The target is a DUF2262 domain-containing protein from Bacillota: MSNIKYNEKEEAYELPYKLWDTSQTVRFYVESEEEIMKHLSVIAQKLAKLDGSRQHIAEQIIDDGFYEGSDAEALAKVLELRNVYVDLDDEDIVVCFETGTDDGYMKDFISVELFADMFEIIDWVNS

The starting design is a 65-residue minibinder: LSRRERREAIREHFLSGGEVPESLFSSKFRMSPEALERFADNFIEASIKAREEWAEENGVEPSPP

The predicted pose of the binder on its target:
């Protein structure tokens, strides 16, 4: 039985999906069945990379100056996966999540995007 | 919308607590029940394979999706 749900507010499908040893909600922004089916393997590969990259992402957050501590293992344990989604537009496949908190372990909410084969950090300061 | 503009709109919508965006999210794409079942089955199969491949390449145990 499928656990896929359509999120009316986001106009996108969501499904439960284990990431970082917890069940997350992953949202899919897609325009057609053909488009999503064409890229399923690549989407799955990017999500597998995200699942396996918790420590690396923490290291990159520190290296890019978004976390004042130096202990990547400590940061990795508290990183949250919020607003996890896949955005699929033509040939471009992005897996993204947001992390940080206004009252938590980092001073700003950041986005972490897996675009090609690299994680990129986006700081949305002054929205 | 460009891909970057979509990303910014998605983030702003998330931060605003789900207030209705304008035409940015007005896509009406819906899948039939048969298409959803196909998507779910194929995606889980692809995910299991991708997790096994990641684990093999990195010398770890696979984490099921």
């Amino acid at each position: 039985m499928s656990n896929i749900k359509y999120n009316e507010k986001e106009e996108a499908y969501e499904l439960p999906y284990k990431l970082w040893d917890t069940s997350q909600t992953v949202r899919f922004y897609v325009e057609s069945e053909e488009e999503i089916m064409k890229h399923l393997s690549v989407i799955a590969q990017k999500l597998a990379k995200l699942d396996g990259s918790r420590q690396h992402i923490a290291e990159q957050i520190i290296d890019d100056g978004f976390y004042e501590g130096s202990d990547a293992e400590a940061l990795a344990k508290v990183l949250e996966l919020r607003n996890v989604y896949v955005d699929l537009d033509d040939e471009d496949i992005v897996v993204c999540f947001e992390t940080g908190t206004d009252d938590g372990y980092m001073k700003d909410f950041i986005s972490v995007e897996l675009f090609a084969d690299m994680f990129e950090i986006i700081d949305w300061v002054n929205s | 919308l460009s891909r970057r503009e979509r990303r910014e709109a998605i983030r702003e919508h998330f931060l605003s607590g789900g207030e209705v965006p304008e035409s940015l999210f007005s896509s009406k794409f819906r899948m039939s029940p048969e298409a959803l079942e196909r998507f779910a089955d194929n995606f889980i199969e692809a995910s299991i394979k991708a997790r096994e491949e990641w684990a093999e390449e990195n010398g770890v145990e696979p984490s099921p999706p």

Binder helix 1 faces a target sheet carrying Asp87, Glu98, Glu113 and nearby Trp124. A connecting loop crosses target Tyr13 and Val30 through Glu33. Helix 2 lays Phe39 and Phe43 into a hydrophobic patch around target Leu15, Phe28 and Leu40, and the binder's tail reaches target Tyr17 and Asp51. Nothing here is measured: all structures and effects on binding are model predictions.

## Mutant 1

The mutations are Phe25→Trp/Arg30→Ala/Arg51→Lys/Ser63→Thr. In the starting design, Phe25 packs against target Tyr29, Arg30 pairs with target Glu8, Arg51 engages target Tyr17, Lys18, Ala48 and Asp51, and Ser63 hydrogen-bonds to that aspartate.

Predicted binding is essentially unchanged. Trp25 and Ala30 only graze the target, but Lys51 and Thr63 both keep hold of target Asp51, perhaps because they preserve the charge and the hydroxyl.

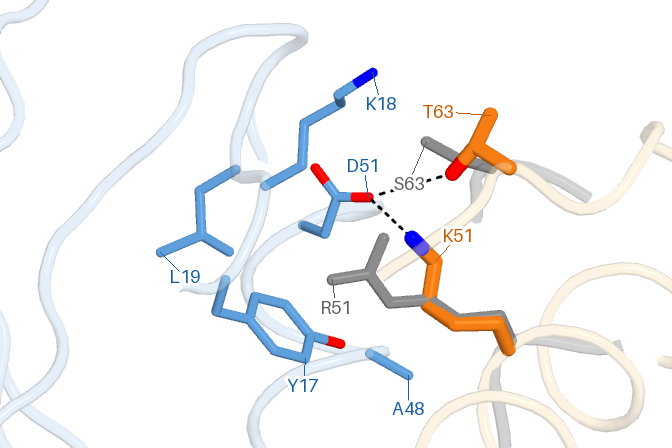
Arg51→Lys/Ser63→Thr near target Tyr17, Ala48 and Asp51, with old side chains gray, new ones orange and target residues blue. Dashes in these pictures mark polar contacts in a single prediction; the discussion ignores those that don't recur across predictions.

## Mutant 2

In Glu8→Asp/Arg11→Tyr/Phe14→Met/Arg38→Trp, the first three sites lie on helix 1, touching target Trp124, Glu98 and Asn83. Arg38, on helix 2, forms a salt bridge with target Glu33.

The set is predicted to be tolerated, without gain. The new helix 1 residues make no steady contact, and Trp38 rests on target Met37 and Leu40. The pose shifts, and new contacts, including binder Lys28 with target Glu8, may offset the losses.

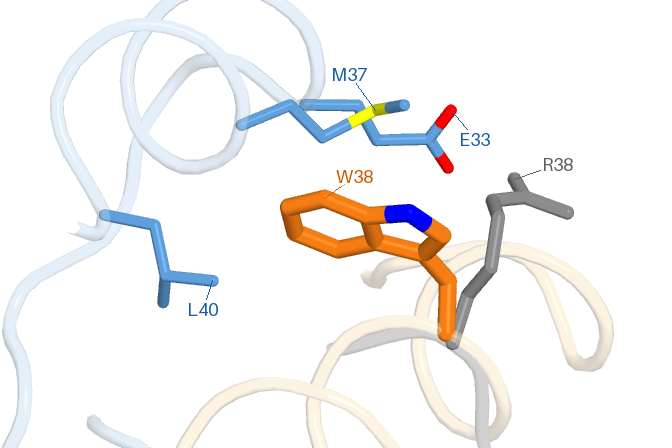
Arg38→Trp beside target Glu33, Met37 and Leu40.

## Mutant 3

Next comes Arg3→Glu/Glu8→Leu/Met31→Arg/Ser47→Asp. Arg3 pairs with target Asp92, Glu8 touches target Trp124, loop residue Met31 lies against target Tyr13 and Glu33, and Ser47 hydrogen-bonds to target Tyr17.

This mutant scores far below the starting design in silico. The model cannot place it reliably, so its contacts are unknown. Adding carboxylates against an acidic target is one plausible cause.

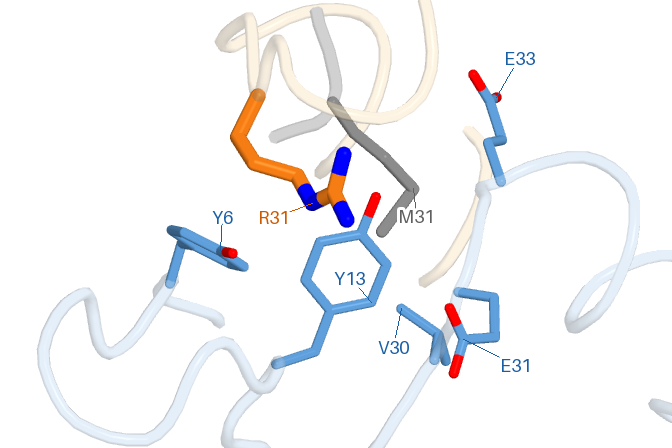
Met31→Arg with target Tyr13, Glu31 and Glu33.

## Mutant 4

Arg3→His/Phe29→Glu/Arg51→Gln/Ser63→Ala alters Arg3 by target Asp92 and Phe115, Phe29 along target Val30 through Glu33, and both binder partners of target Asp51.

The combination is computed to be unfavorable. His3 finds hydrogen bonds to target Asp87 and Glu113, but Glu29 hardly reaches the target, Gln51 bonds only to target Tyr17, and Ala63 makes no stable contact. Releasing target Asp51 may contribute.

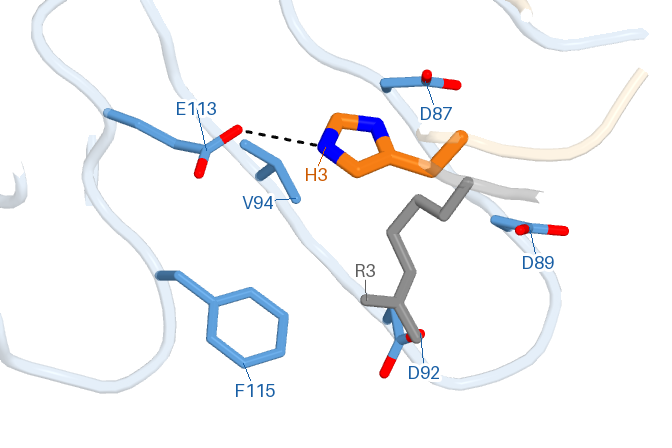
Arg3→His among target Asp87, Asp89, Asp92 and Glu113.

## Mutant 5

Phe25→Arg/Ser63→Thr changes two loop residues, one resting on target Tyr29 and the other hydrogen-bonded to target Asp51.

The pair is predicted to boost binding and becomes the running best. Arg25 forms a salt bridge with target Glu11, while Thr63 retains the hydrogen bond. Charge pairing is the likelier explanation, since Thr63 also appears in the neutral mutant 1, though neither mutation is tested alone.

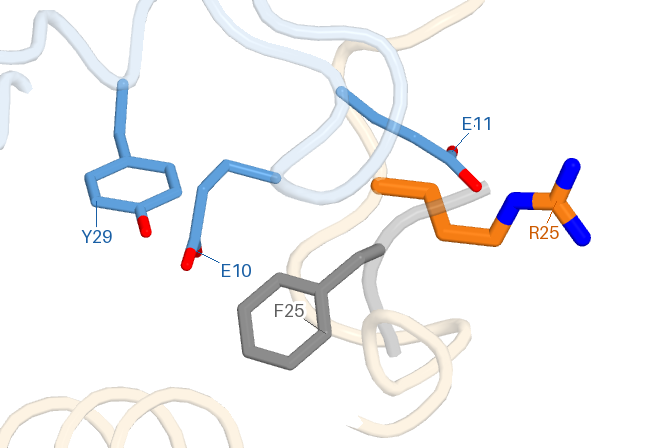
Phe25→Arg near target Glu10, Glu11 and Tyr29.

## Mutant 6

On this background, Arg4→Phe/Phe14→Tyr/Phe29→Asn/Pro64→Phe replaces residues that touch, respectively, target Ile122 and Trp124, Asn83, Val30 through Ser32, and, faintly, Lys18.

In silico it is level with the running best, which stays. Phe4 and Tyr14 have no lasting contacts, and Asn29 and Phe64 only marginal ones. The lost packing seems dispensable here, or is balanced by gains such as binder Ala46 meeting target Leu40.

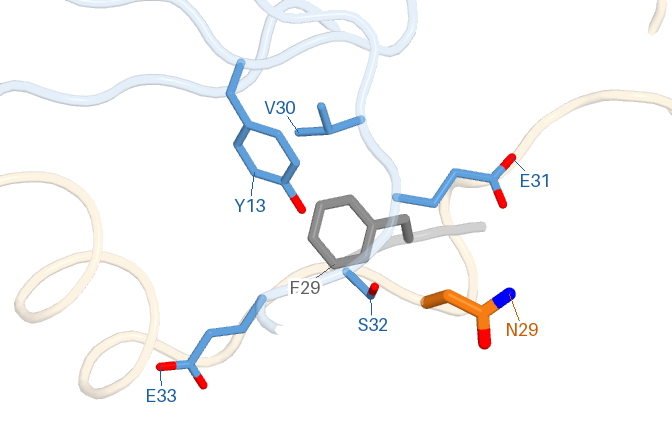
Phe29→Asn beside target Tyr13 and Val30 through Glu33.

## Mutant 7

Arg11→Val/Phe14→Pro/Ala35→Leu/Trp54→Lys spans both helices. Arg11 contacts target Glu98 and Trp124, Phe14 meets target Asn83, Ala35 brushes target Glu33, and Trp54 covers target Lys49 and Gly52.

These mutations are predicted to be severely damaging. Leu35 gains packing on target Glu33 and Met37, but Val11 and Pro14 disengage and Lys54 scarcely touches. Positions 11 and 14 also lose contact in the neutral mutant 2, so proline distorting helix 1, or removal of the tryptophan, is a likelier cause.

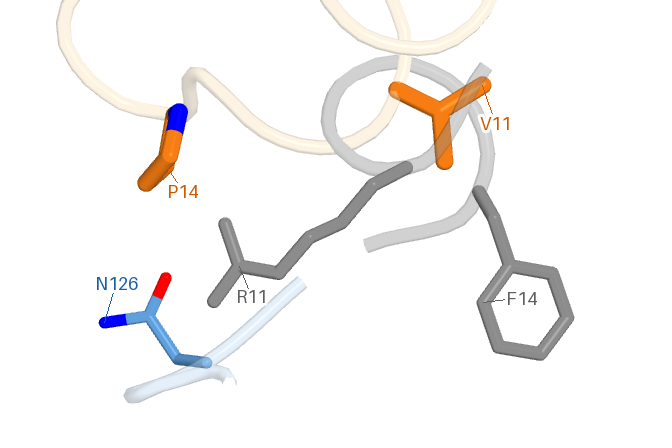
Arg11→Val/Phe14→Pro near target Asn126, with the old binder overlaid on the new pose.

## Mutant 8

With Phe29→Val/Leu36→Phe/Phe39→Leu/Glu53→Gln, attention falls on the loop and helix 2. Phe29 lines target Val30 through Ser32, Leu36 meets target Ile4 and Tyr13, Phe39 fills the hydrophobic patch, and Glu53 skims target Gln45.

The mutant underperforms in silico. Val29 loses its packing, while Phe36 and Gln53 keep their predecessors' partners. Leu39 reaches only target Ile36 and Met37, suggesting that leucine is too small to replace the ring.

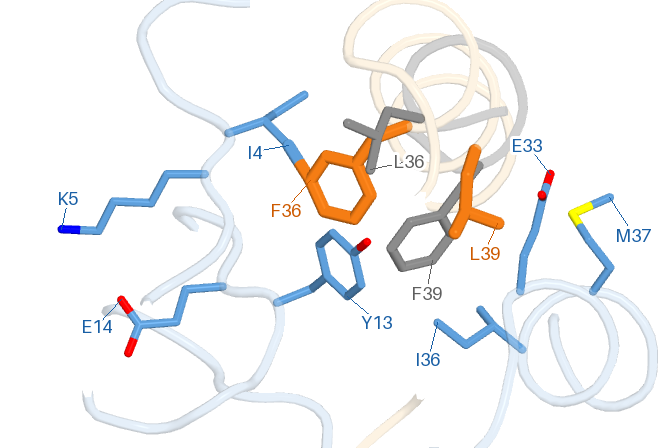
Phe39→Leu/Leu36→Phe amid target Ile4, Tyr13, Ile36 and Met37.

## Mutant 9

Glu8→Tyr/Ile10→Phe/Leu15→Tyr/Asp41→Glu puts aromatics on helix 1, where the old residues touch target Trp124, Tyr29 and Tyr85, and Phe109, respectively. Asp41 just reaches target Met1.

The changes are predicted to diminish binding. Tyr8 and Tyr15 both pack against target Trp124, Phe10 trades its tyrosine partners for target Glu10, and Glu41 is free. Binder Arg3 also swaps partners, so the added bulk may reseat the helix.

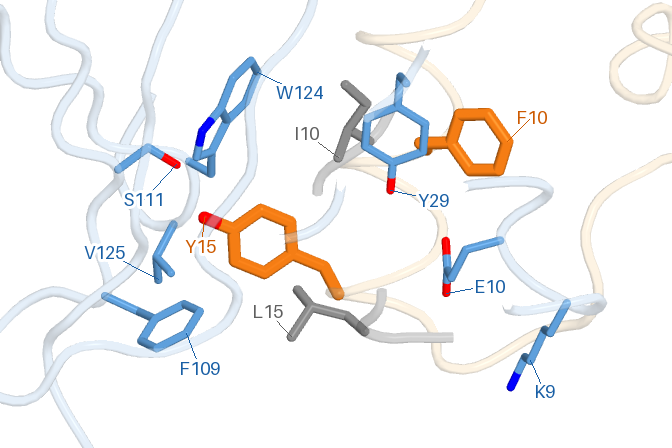
Ile10→Phe/Leu15→Tyr near target Glu10, Tyr29, Phe109 and Trp124.

## Mutant 10

Glu8→Arg/Glu12→Arg/Phe14→Glu/Pro64→Glu redistributes charge. Glu8 touches target Trp124, Glu12 has no regular partner, Phe14 meets target Asn83, and Pro64 grazes target Lys18.

This mutant outperforms in silico and takes over as the running best. Arg8 forms salt bridges with target Glu113 and Glu120, and Arg12 lies on target Trp124 while hydrogen-bonding to target Ser127. Glu64 remains peripheral. A more positive helix probably suits the acidic sheet, outweighing Glu14's proximity to the like-charged target Glu10.

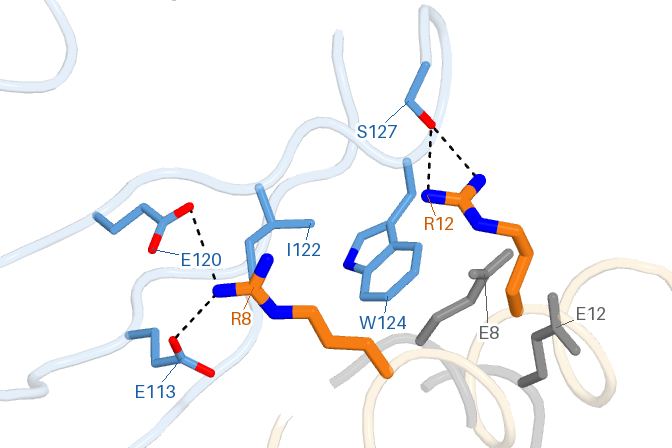
Glu8→Arg/Glu12→Arg facing target Glu113, Glu120, Trp124 and Ser127.

## Mutant 11

The mutations are Lys28→Leu/Arg30→Asn/Phe39→Leu/Glu64→Leu. Lys28 leans on target Glu11, Arg30 engages target Tyr6 and Glu8, Phe39 sits in the hydrophobic patch, and Glu64 lies near target Lys18.

The result is computed to be strongly unfavorable. The binder moves, and none of the new residues holds a contact. As in mutant 8, shrinking Phe39 is suspect, perhaps compounded by removing positive charge from the loop.

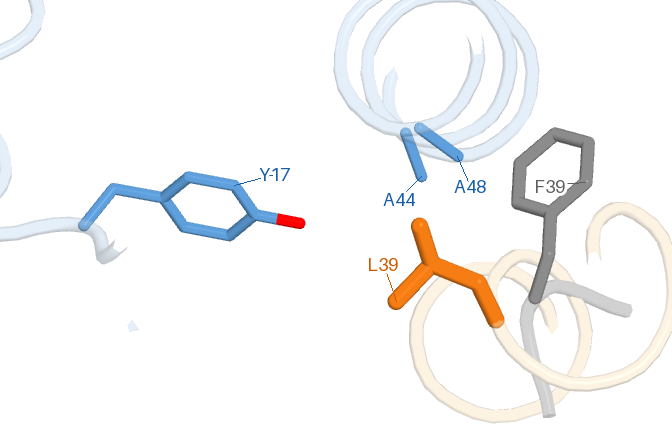
Phe39→Leu with target Tyr17, Ala44 and Ala48, the old binder superimposed on the new pose.

## Mutant 12

Arg4→Glu/Glu14→Tyr/Arg30→Ser/Ala40→Ile follows. Arg4 now pairs with target Glu113 and Glu120, Glu14 neighbors target Glu10, Arg30 pairs with target Glu8, and Ala40 touches target Ile4.

Its predicted binding scores below the running best. Ile40 adds packing on target Met1, while Tyr14 and Ser30 make only glancing contact. Glu4 sits close to target Asp89 and Glu113, and binder Arg8 loses target Glu120, so repulsion is a likely cause.

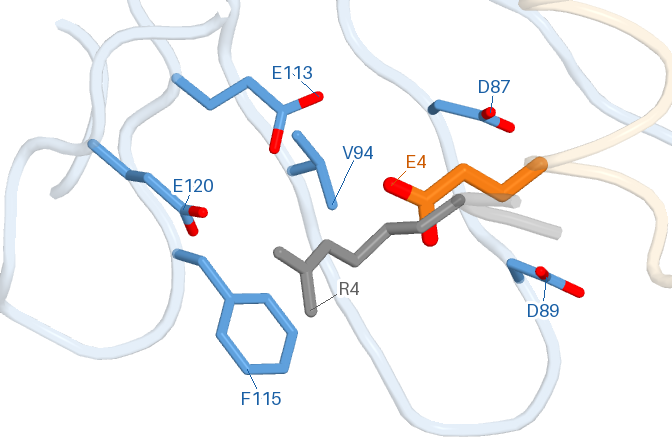
Arg4→Glu among target Asp89, Glu113 and Glu120.

## Mutant 13

In Arg7→Lys/Arg12→Met/Lys28→Leu/Leu36→Tyr, Arg7 starts out paired with target Asp87, Arg12 against target Trp124 and Ser127, Lys28 on target Glu11, and Leu36 on target Ile4 and Tyr13.

The set is predicted to diminish binding sharply. Lys7 loses the salt bridge, Met12 the hydrogen bond, and Leu28 all steady contact. Tyr36 gains a hydrogen bond to the backbone of target Glu14, but may crowd binder Phe39, which leaves target Ile4.

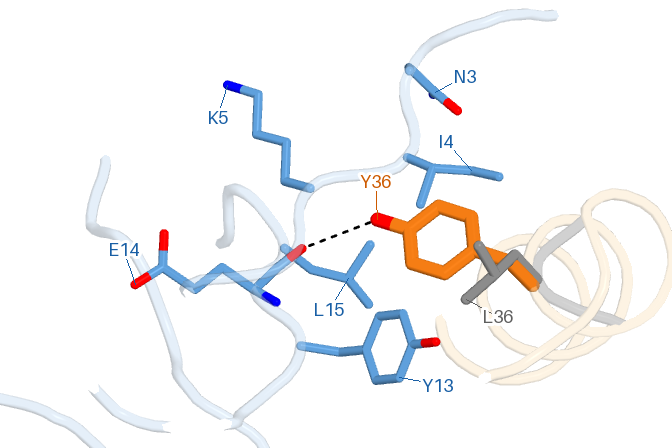
Leu36→Tyr beside target Ile4, Tyr13, Glu14 and Leu15.

## Mutant 14

Arg11→Lys/Pro65→Glu alters a helix 1 residue engaging target Glu98 and Trp124, and the terminal proline resting on target Tyr17.

The mutant underperforms by a wide margin in silico. Lys11 keeps the salt bridge and the packing. Glu65, however, leaves target Tyr17, as does binder Ser47. Disruption around that tyrosine seems the likelier cause, although the lysine cannot be excluded.

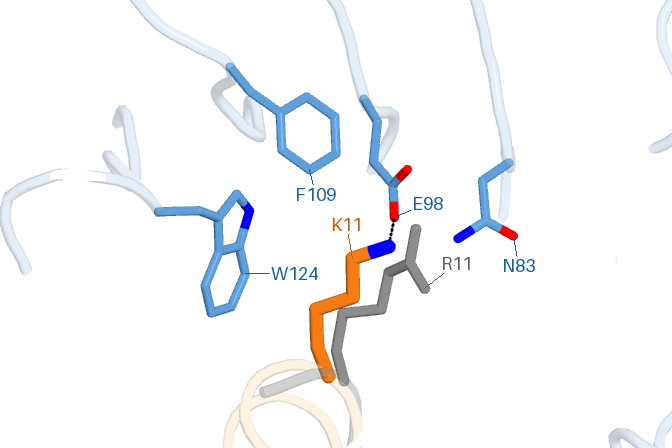
Arg11→Lys near target Glu98, Phe109 and Trp124.

## Mutant 15

Lys28→Glu/Arg38→Gln removes positive charges beside target Glu11 and Glu33, respectively.

The mutations are computed to be neutral, and the running best stands. Glu28 packs against target Tyr6 despite nearby target Glu8 and Glu11, and Gln38 exchanges the salt bridge for packing on target Met37. Neither positive charge appears essential, so charge alone is unlikely to explain the results with Leu28.

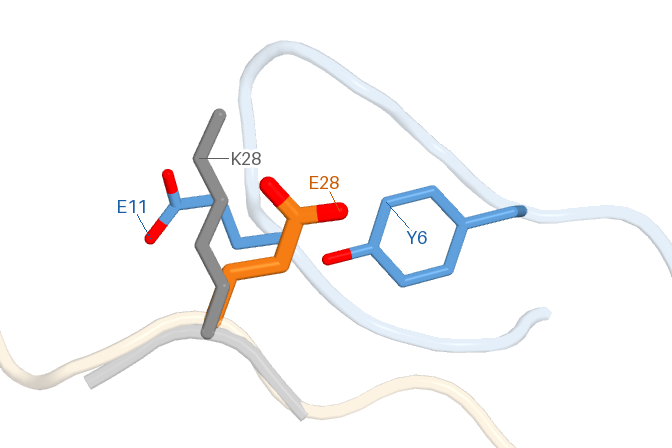
Lys28→Glu next to target Tyr6 and Glu11.

## Mutant 16

Ser2→Gly/Arg3→Pro changes the start of helix 1. Ser2 brushes target Asp89, while Arg3 now forms salt bridges with target Glu31, Glu35 and Asp87, plus backbone hydrogen bonds.

This pair is predicted to be damaging. Gly2 makes no steady contact, and Pro3 merely rests against target Asp89 and Asp92. Proline has neither a charge nor a backbone NH, which plausibly explains the loss.

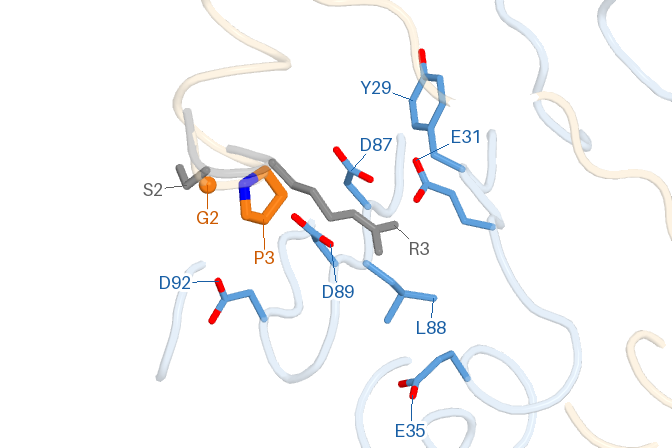
Arg3→Pro/Ser2→Gly near target Glu31, Glu35, Asp87 and Asp89.

## Mutant 17

Ser2→Asn/Arg4→Tyr/Ser26→Tyr/Glu53→Tyr replaces Arg4, paired with target Glu113 and Glu120, and residues lightly touching target Asp89, Glu11 and Glu31, and Gln45.

The mutant scores well below the running best in silico. Asn2 stays marginal and Tyr53 is unengaged. Tyr4 keeps much of the packing but no salt bridge. Tyr26 hydrogen-bonds to target Asp87, possibly displacing binder Arg7, which loses that partner. Arg4's charge may matter more here than in mutant 6, where it had no salt bridges to lose.

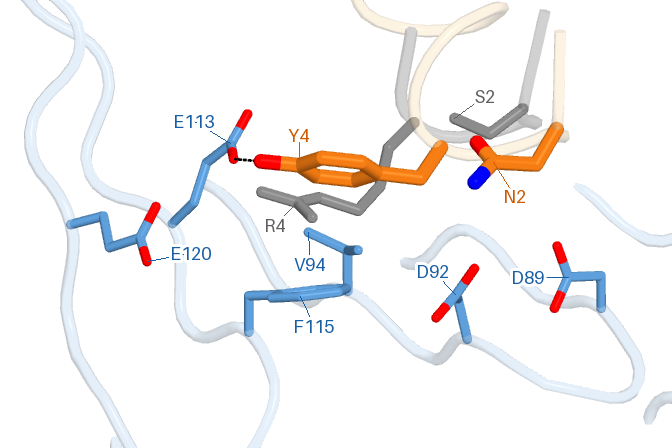
Arg4→Tyr/Ser2→Asn beside target Asp89, Val94, Glu113 and Phe115.

## What the predictions favor

The overall best is mutant 10, carrying Glu8→Arg/Glu12→Arg/Phe14→Glu/Phe25→Arg/Ser63→Thr/Pro64→Glu. It has a confidently modelled interface and is predicted to bind far better than the starting design: LSRRERRRAIRRHELSGGEVPESLRSSKFRMSPEALERFADNFIEASIKAREEWAEENGVEPTEP

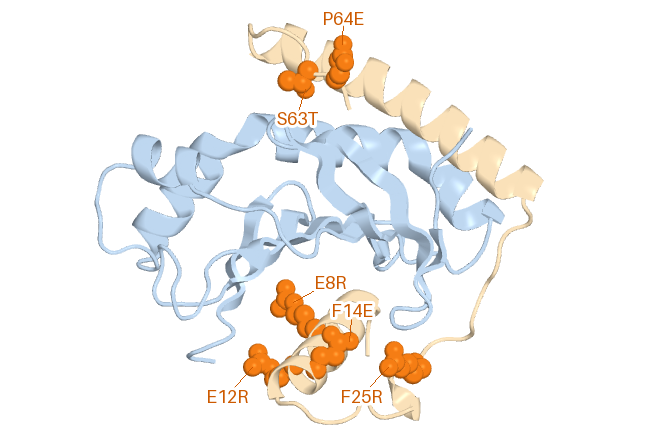
The final complex, with the target pale blue, the binder pale orange and side chains that differ from the start as orange spheres.

The predictions favor an arginine-rich helix 1. Binder positions 3, 4, 7, 8 and 11 pair with target carboxylates, including Asp87, Glu98, Glu113 and Glu120, while Arg12 lies on target Trp124. Arginine is also favored at binder position 25, although its salt bridge does not persist in the final model.

On helix 2, they favor a large aromatic at position 39 and leucine at 36. Binder Phe43 shares the hydrophobic patch but is never varied. Target Tyr17 appears to suit binder Ser47 and Pro65, and target Asp51 a positive residue at binder position 51 with a hydroxyl at 63. Binder positions 14, 38 and 64 look permissive.

Because mutations come in groups, individual assignments remain inferences. The predictions argue against acids at binder positions 3 and 4, proline in helix 1, a smaller residue at 39, uncovering target Tyr17, and added aromatic bulk that displaces existing salt bridges.